# A nanobody against the aromatic and charged surface of a DUF6966 protein

A site that mixes aromatic rings, exposed backbone and charged side chains poses a problem of water. Covering its nonpolar parts is favorable, but each polar group buried along with them needs a new partner. The target here, a DUF6966 domain-containing protein from Gammaproteobacteria, presents such a site to a nanobody. All structures and effects below are computed predictions, plausible but untested by experiment.

Target sequence: MYENIRVQLTEMISLLEDEKSDWWVKHFKRALSAFDSNEFLNCANIIMAGSGGIGSLNDLVLGQSTNAKGEFCWKANADELNQKYKHLLGELYAFSKSVQKGS

Starting nanobody: EVQLVESGGRLVRTGGSLRLSCAASGFTFQNYHMGWFRQAPGKEREVVAAIGAGTGSAWHADFVKGRFTISRDNAKNTVYLQMNSLKPEDTAVYYCAAQDDDEDENGFAYWGQGTQVTVSS

Predicted structure:
């Protein structure tokens, strides 16, 4: 029933590892651990604890880089990275809200 | 010809607010990432905020998070920077910049001439 959610958690972790978002990697690894223990409400609560305003998952942006001069720029694939991130986050939020509601 | 024209910079007291605008022309605006950078006297230019071309994802540097908000209006070919809770250390020339959405190595290739923001204590 929740097989796709595990795939999405691992894809989120991989994406965030590639983007060196270490704090959120640890966050989703805790959620995955709860998922693998069949603690789906705990998994949902961990995921939703990251939602909110400033500094939250809703505020996170991927695809940042630096050019040869050491100045900020976007990666060429930044739009793809953020599209994938927003999709995964939306799916994980929907799962989490459904589990929380059914509790 | 590509042109980026900033406006809205002025003198304001600590704790005040300003909104900067950057009017863009000479390119397909929606295909460009946009950014705001600033340079204070004697300092290197630094990124303040950036906004993506496709998803419109808005990124803000940690030193302005919660105070500044970047946004874009593709219908008006304009990018904005809403600046709240201004501090004296925000005093700088603010530059609008554009990066083609498929460009990595050269980054932001187009730059405005800048608008001065001065925050008095």
């Amino acid at each position: 029933m929740y097989e796709n959610i595990r795939v999405q958690l691992t894809e989120m972790i991989s994406l965030l590892e590639d983007e060196k978002s270490d704090w959120w990697v640890k966050h989703f690894k805790r959620a995955l651990s709860a998922f693998d223990s069949n603690e789906f409400l705990n998994c949902a609560n961990i995921i939703m604890a990251g939602s909110g305003g400033i500094g939250s998952l809703n505020d996170l942006v991927l695809g940042q880089s630096t050019n040869a001069k050491g100045e900020f720029c976007w990666k060429a694939n930044a739009d793809e990275l953020n599209q994938k991130y927003k999709h995964l986050l939306g799916e994980l939020y929907a799962f989490s809200k459904s589990v929380q509601k059914g509790s | 010809e590509v042109q980026l024209v900033e406006s809205g910079g002025r003198l304001v007291r600590t704790g005040g607010s300003l909104r900067l605008s950057c009017a863009a022309s000479g390119f397909t605006f929606q295909n460009y990432h946009m950014g705001w950078f600033r340079q204070a006297p004697g300092k290197e230019r630094e990124v303040v905020a950036a906004i993506g071309a496709g998803t419109g994802s808005a990124w803000h540097a940690d030193f302005v998070k919660g105070r500044f908000t970047i946004s874009r209006d593709n219908a008006k070919n304009t990018v904005y920077l809403q600046m709240n809770s201004l501090k004296p250390e925000d005093t700088a020339v603010y530059y609008c910049a554009a990066q083609d959405d498929d460009e990595d190595e050269n980054g932001f290739a187009y730059w405005g001439q800048g608008t001065q923001v001065t925050v008095s204590s």

Numbering runs sequentially along each chain, without an antibody scheme. Each round mutates the nanobody's parent sequence, meaning the best design so far.

## The CDR2 and CDR3 contacts

Round 1 combines A58V and D104L. Ala58 in CDR2 grazes target Val61, while Asp104 in CDR3 lies against target Lys75 and Ala76 and hydrogen-bonds to the latter's backbone. Given these mutations, the nanobody is predicted to bind far worse, and the parent stays. The model cannot place the variant reliably. Leucine's inability to form a side-chain hydrogen bond is one possible cause.

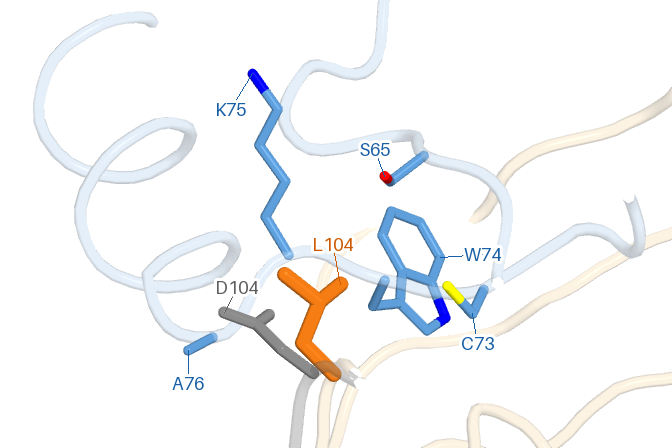
D104L beside target Lys75 and Ala76, with the old side chain gray, the new one orange and target residues blue. Throughout, dashed lines are the polar contacts of just the one model drawn; some don't hold up in repeat predictions, and the text doesn't count them.

Round 2 tests I51M and S57H. Ile51 only brushes target Trp74; Ser57 rests on target Val61 and hydrogen-bonds to Lys86. The variant's predicted affinity is lower than the parent's. His57 meets target Val61, Asn82 and Lys86 without the hydrogen bond, and binder Thr55 loses touch with target Asn82. A polar ring may fit poorly here, though Met51 could also be responsible.

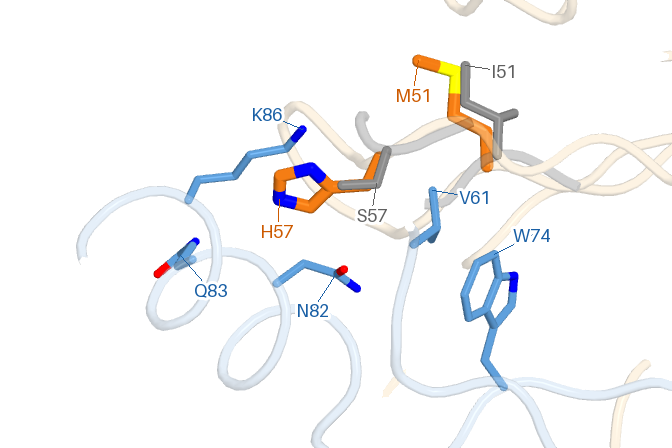
S57H and I51M with target Val61, Trp74, Asn82 and Lys86.

Round 3 introduces H33L and G54R. His33 in CDR1 leans on target Trp74, and the backbone of Gly54 hydrogen-bonds to target Asp79. The pair is expected to leave the nanobody about as able to bind, and is not kept. Both interactions survive, and binder Ala53 and Thr55 gain hydrogen bonds to target Asp79 without evident benefit. Position 54 probably tolerates change because it works through its backbone.

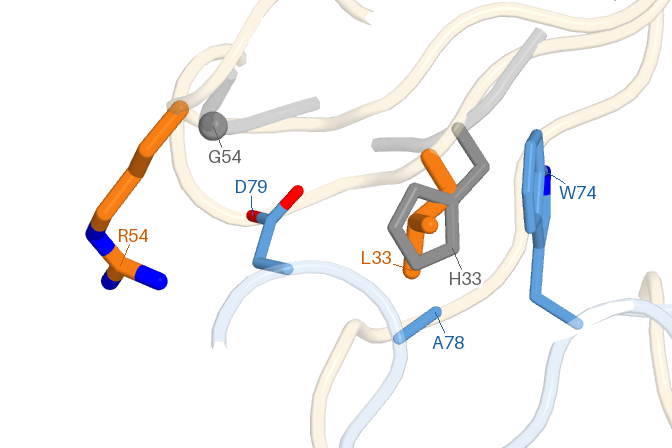
H33L and G54R near target Trp74, Ala78 and Asp79.

Round 4 makes I51T and S57G, again replacing the isoleucine near target Trp74 and the serine that meets target Val61 and Lys86. With these changes, binding is predicted to weaken. Thr51 remains peripheral, Gly57 scarcely reaches target Val61, and the salt bridge from binder Arg45 to target Glu71 disappears. Position 57 may need a side chain, or Ile51 may support the loop from within.

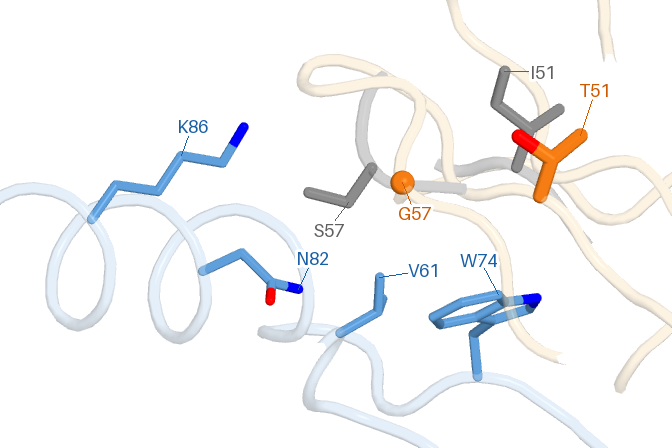
S57G and I51T with target Val61, Trp74 and Lys86.

## Along the target's strand and adjoining loop

Round 5 pairs T55W with D104W. Thr55 sits against target Asn82 and Gln83, and Asp104 against target Lys75 and Ala76. Computed affinity falls below that of the parent sequence. No dependable binding geometry emerges, so crowding by the bulky indole rings is only a conjecture.

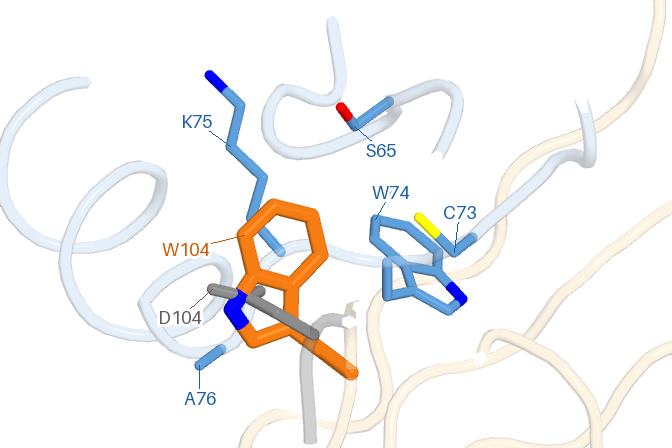
D104W beside target Ser65, Lys75 and Ala76.

Round 6 brings D101S and F108M. Asp101 lies near the like charge of target Asp79, while Phe108 covers target Phe72, Cys73 and Trp74. The variant is modelled as far less able to bind. Its position on the target is uncertain. Since removing a repulsion should help, suspicion falls on the lost phenyl ring, although neither mutation is tested alone.

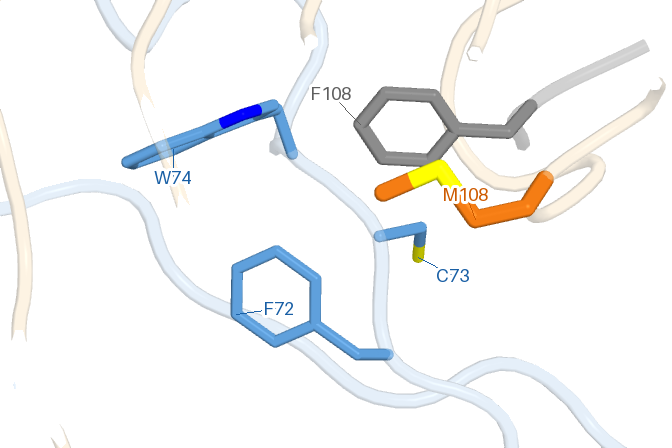
F108M with target Phe72, Cys73 and Trp74.

Round 7 combines D102R and D104E. Asp102 hardly reaches target Ala76, whose backbone Asp104 hydrogen-bonds. Given this pair, the nanobody is predicted to bind better, and the variant becomes the parent sequence. Arg102 stays marginal and Glu104 repeats the aspartate's interactions, so these contacts do not explain the gain. A less negative CDR3 may suit the target's nearby acidic residues.

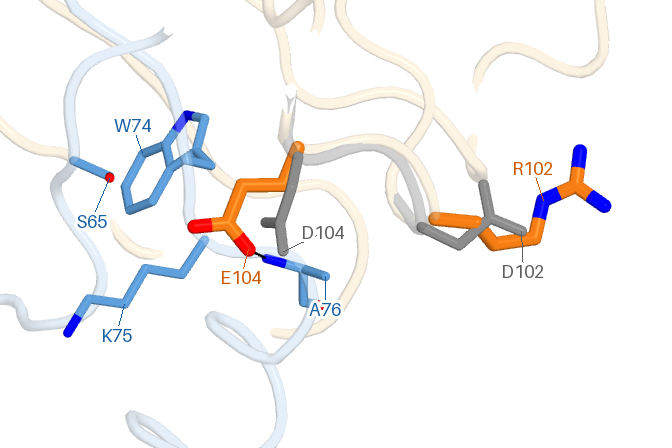
D104E and D102R near target Ser65, Lys75 and Ala76.

Round 8 tests Q99Y and D101V. Gln99 lies against target Trp74 and hydrogen-bonds to its backbone; Asp101 now just skims target Ala76. Predicted affinity is far lower than the parent's. The nanobody docks differently, with Tyr99 against target Gln64 and Val101 lacking a steady partner. The glutamine's hydrogen bond plausibly helps set the orientation.

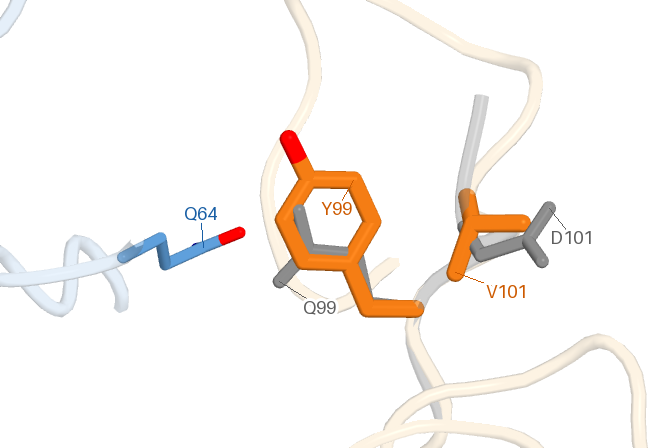
Q99Y and D101V with target Gln64, the old binder laid onto the new pose.

## CDR2 and the helical face

Round 9 introduces G52L and S57I. Gly52 makes only glancing contact with target Trp74, and Ser57 touches target Val61 while hydrogen-bonding to Lys86. The mutations are expected to leave the nanobody far better able to bind, and both are carried forward. Leu52 nestles among target Trp74, Ala78, Asp79 and Asn82, and Ile57 against target Val61, Asn82 and Lys86. Together they probably bury enough surface to outweigh the serine's hydrogen bond. Histidine reaches the same partners as Ile57 in round 2, so proximity alone seems insufficient.

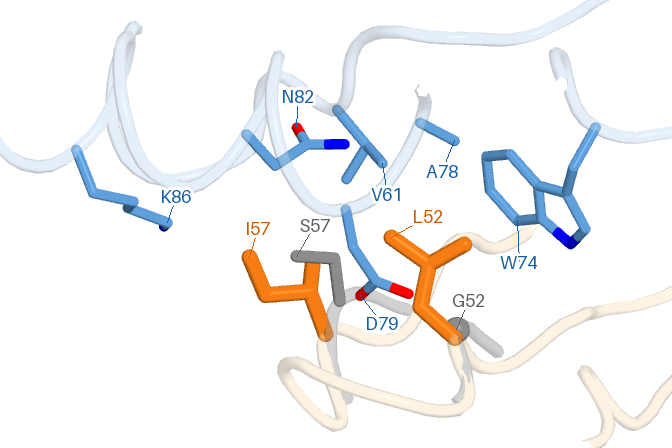
S57I and G52L among target Val61, Trp74, Ala78, Asn82 and Lys86.

Round 10 makes G54K and T55A. Both old residues hydrogen-bond to target Asp79 through their backbones, and Thr55 adds a side-chain bond and packing against target Asp79 and Gln83. With these mutations, binding is predicted to be about the same, so the parent stays. The backbone bonds persist, and new packing of Lys54 against target Asp79 may offset what the threonine supplied.

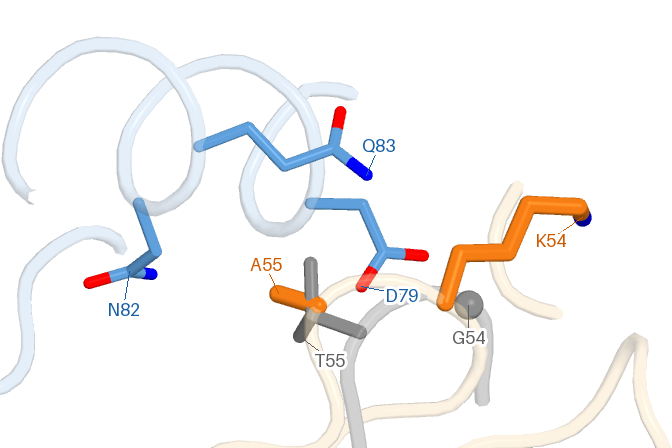
T55A and G54K beside target Asp79, Asn82 and Gln83.

## Around the aromatic patch

Round 11 pairs H33Y with F108L. His33 contacts target Trp74, and Phe108 spans target Phe72 through Trp74. The variant's computed affinity is lower than the parent's. Tyr33 keeps its aromatic neighbor and adds a hydrogen bond to the backbone of target Ala78, but Leu108 retains only target Cys73. Lost ring-to-ring packing probably costs more than the tyrosine returns.

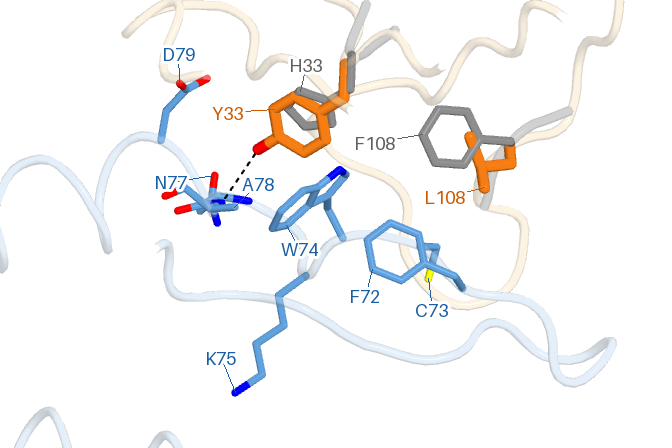
H33Y and F108L with target Phe72, Cys73, Trp74 and Ala78.

Round 12 combines L52F with F108L. Leu52 lies between target Trp74 and the helix, and Phe108 on the aromatic patch. This variant is modelled as far less able to bind. Phe52 gains target Val61 but loses Asp79, Leu108 merely grazes target Phe72, and binder Arg45 loses its salt bridge. Because round 11 shares F108L, the steeper fall suggests that L52F is less well accommodated than H33Y.

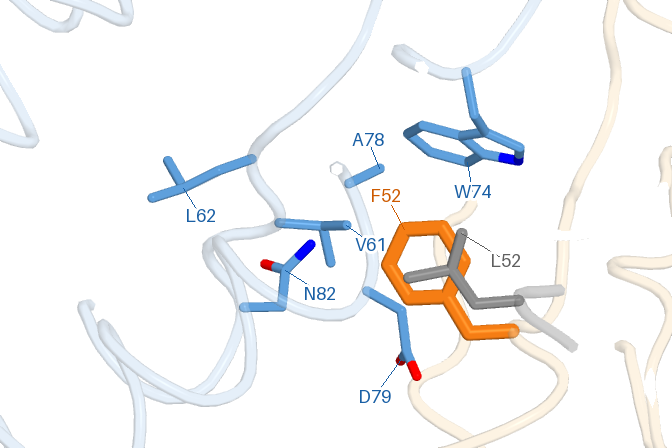
L52F among target Val61, Trp74, Ala78 and Asn82.

## CDR3 and the polar rim

Round 13 tests D101R and E103D. In the current parent, Asp101 sits close to target Asp79, and Glu103 only brushes target Trp74. Given these mutations, the nanobody is predicted to bind better, and both enter the parent sequence. Arg101 forms salt bridges with target Asp79 and Glu80, while Asp103 finds no lasting contact. The backbones of binder Glu105 and Asn106 also gain hydrogen bonds to target Ala68 and Asn67, respectively. Turning repulsion into attraction is a likely contribution, though the gain belongs to the pair.

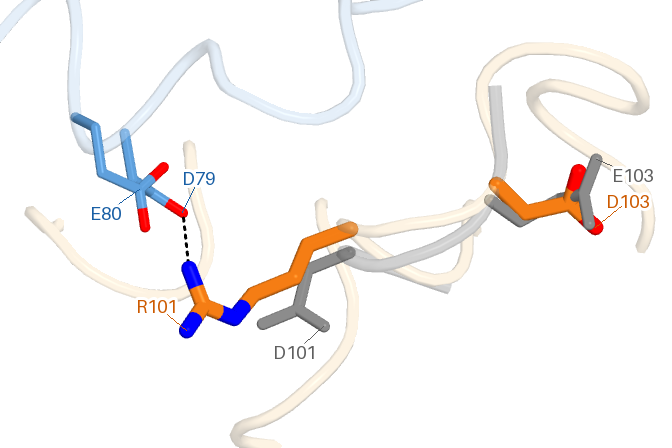
D101R and E103D with target Asp79 and Glu80.

Round 14 introduces N106F and G107E. Asn106 bonds through its backbone to target Asn67, and Gly107 lightly touches target Asn67 and Cys73. Predicted affinity is lower than that of the parent sequence. Phe106 keeps the bond and reaches target Ala76, and Glu107 forms a salt bridge with target Lys69. However, binder Glu104 loses its hold on target Ser65 and Lys75, suggesting that the new contacts come at the expense of the loop's fit.

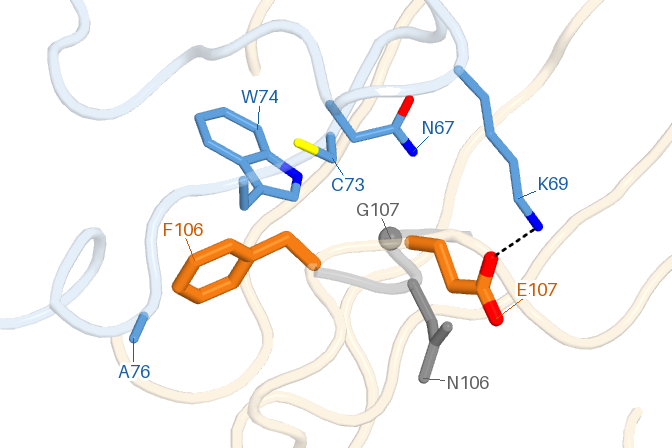
N106F and G107E near target Asn67, Lys69 and Ala76.

Round 15 makes T55K and E104L. Thr55 engages target Asp79 and Gln83; Glu104 lies along target Lys75 and hydrogen-bonds to target Ser65 and the Ala76 backbone. The pair is expected to leave the nanobody far less able to bind. Lys55 keeps only target Gln83, and Leu104 makes just faint contacts. Lost hydrogen bonds at both positions are the probable cause, consistent with the result for Leu104 in round 1.

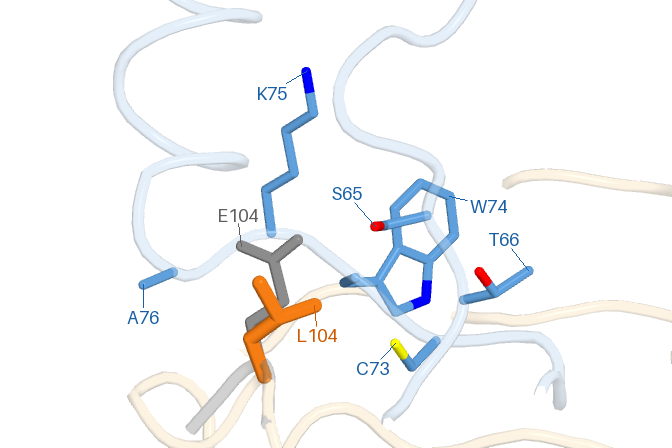
E104L beside target Ser65, Lys75 and Ala76.

Round 16 combines E104D and F108P, replacing the glutamate that links target Ser65 and Ala76 and the ring that covers target Phe72 through Trp74. With these changes, binding is predicted to be far worse. Asp104 touches target Lys75 and Ala76 without hydrogen bonds, and Pro108 scarcely meets target Phe72. Aspartate is tolerated in the starting design, so the proline may do more of the damage by removing the aromatic ring and constraining the backbone.

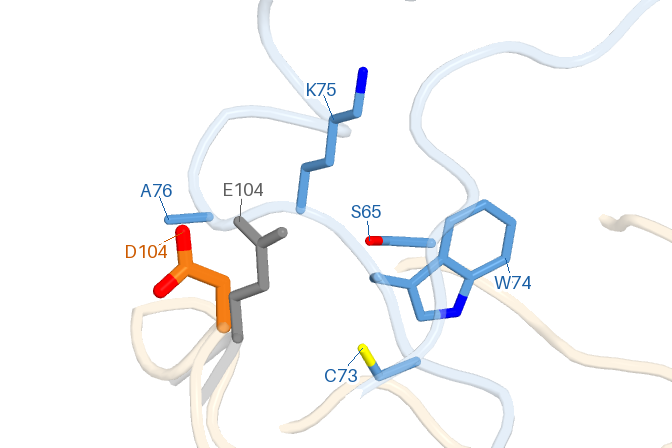
E104D beside target Ser65, Lys75 and Ala76.

## The whole interface

The best design of the series is the round 13 variant, which carries G52L, S57I, D101R, D102R, E103D and D104E. It is predicted to bind far better than the start, and its interface is modelled with confidence.

Final nanobody: EVQLVESGGRLVRTGGSLRLSCAASGFTFQNYHMGWFRQAPGKEREVVAAILAGTGIAWHADFVKGRFTISRDNAKNTVYLQMNSLKPEDTAVYYCAAQDRRDEENGFAYWGQGTQVTVSS

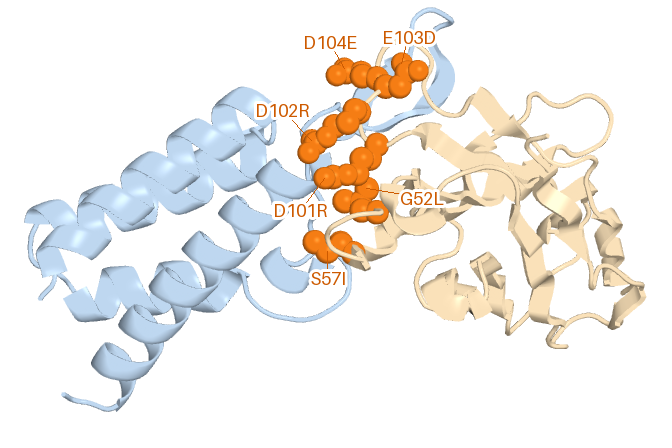
The final complex, with the target pale blue, the binder pale orange and side chains that differ from the start as orange spheres.

The predictions favor a binder that covers target Phe72 and Trp74. Binder Phe108 and Trp59 touch both rings, assisted by His33, Val47 and Ala50, while Gln99 hydrogen-bonds to the backbone of target Trp74. Beside this core, they favor the aliphatic pair Leu52 and Ile57 against the target's helix.

At the rim, the preference is for complementary polar groups. In the final model, binder Arg101 and Arg102 answer the acidic patch of target Asp79 and Glu80, binder Glu104 hydrogen-bonds to target Ser65 and the Ala76 backbone, and framework Lys65 pairs with target Asp59. Binder position 54 appears permissive.

Since all mutations come in pairs, the cautions are inferences. The predictions disfavor variants that replace binder Phe108, Gln99 or Ile51, put a hydrophobic residue at 104, enlarge 52 to an aromatic ring, or enlarge 106 and 107 together. They favor adding contacts only where the aromatic packing and the CDR3 hydrogen bonds stay intact.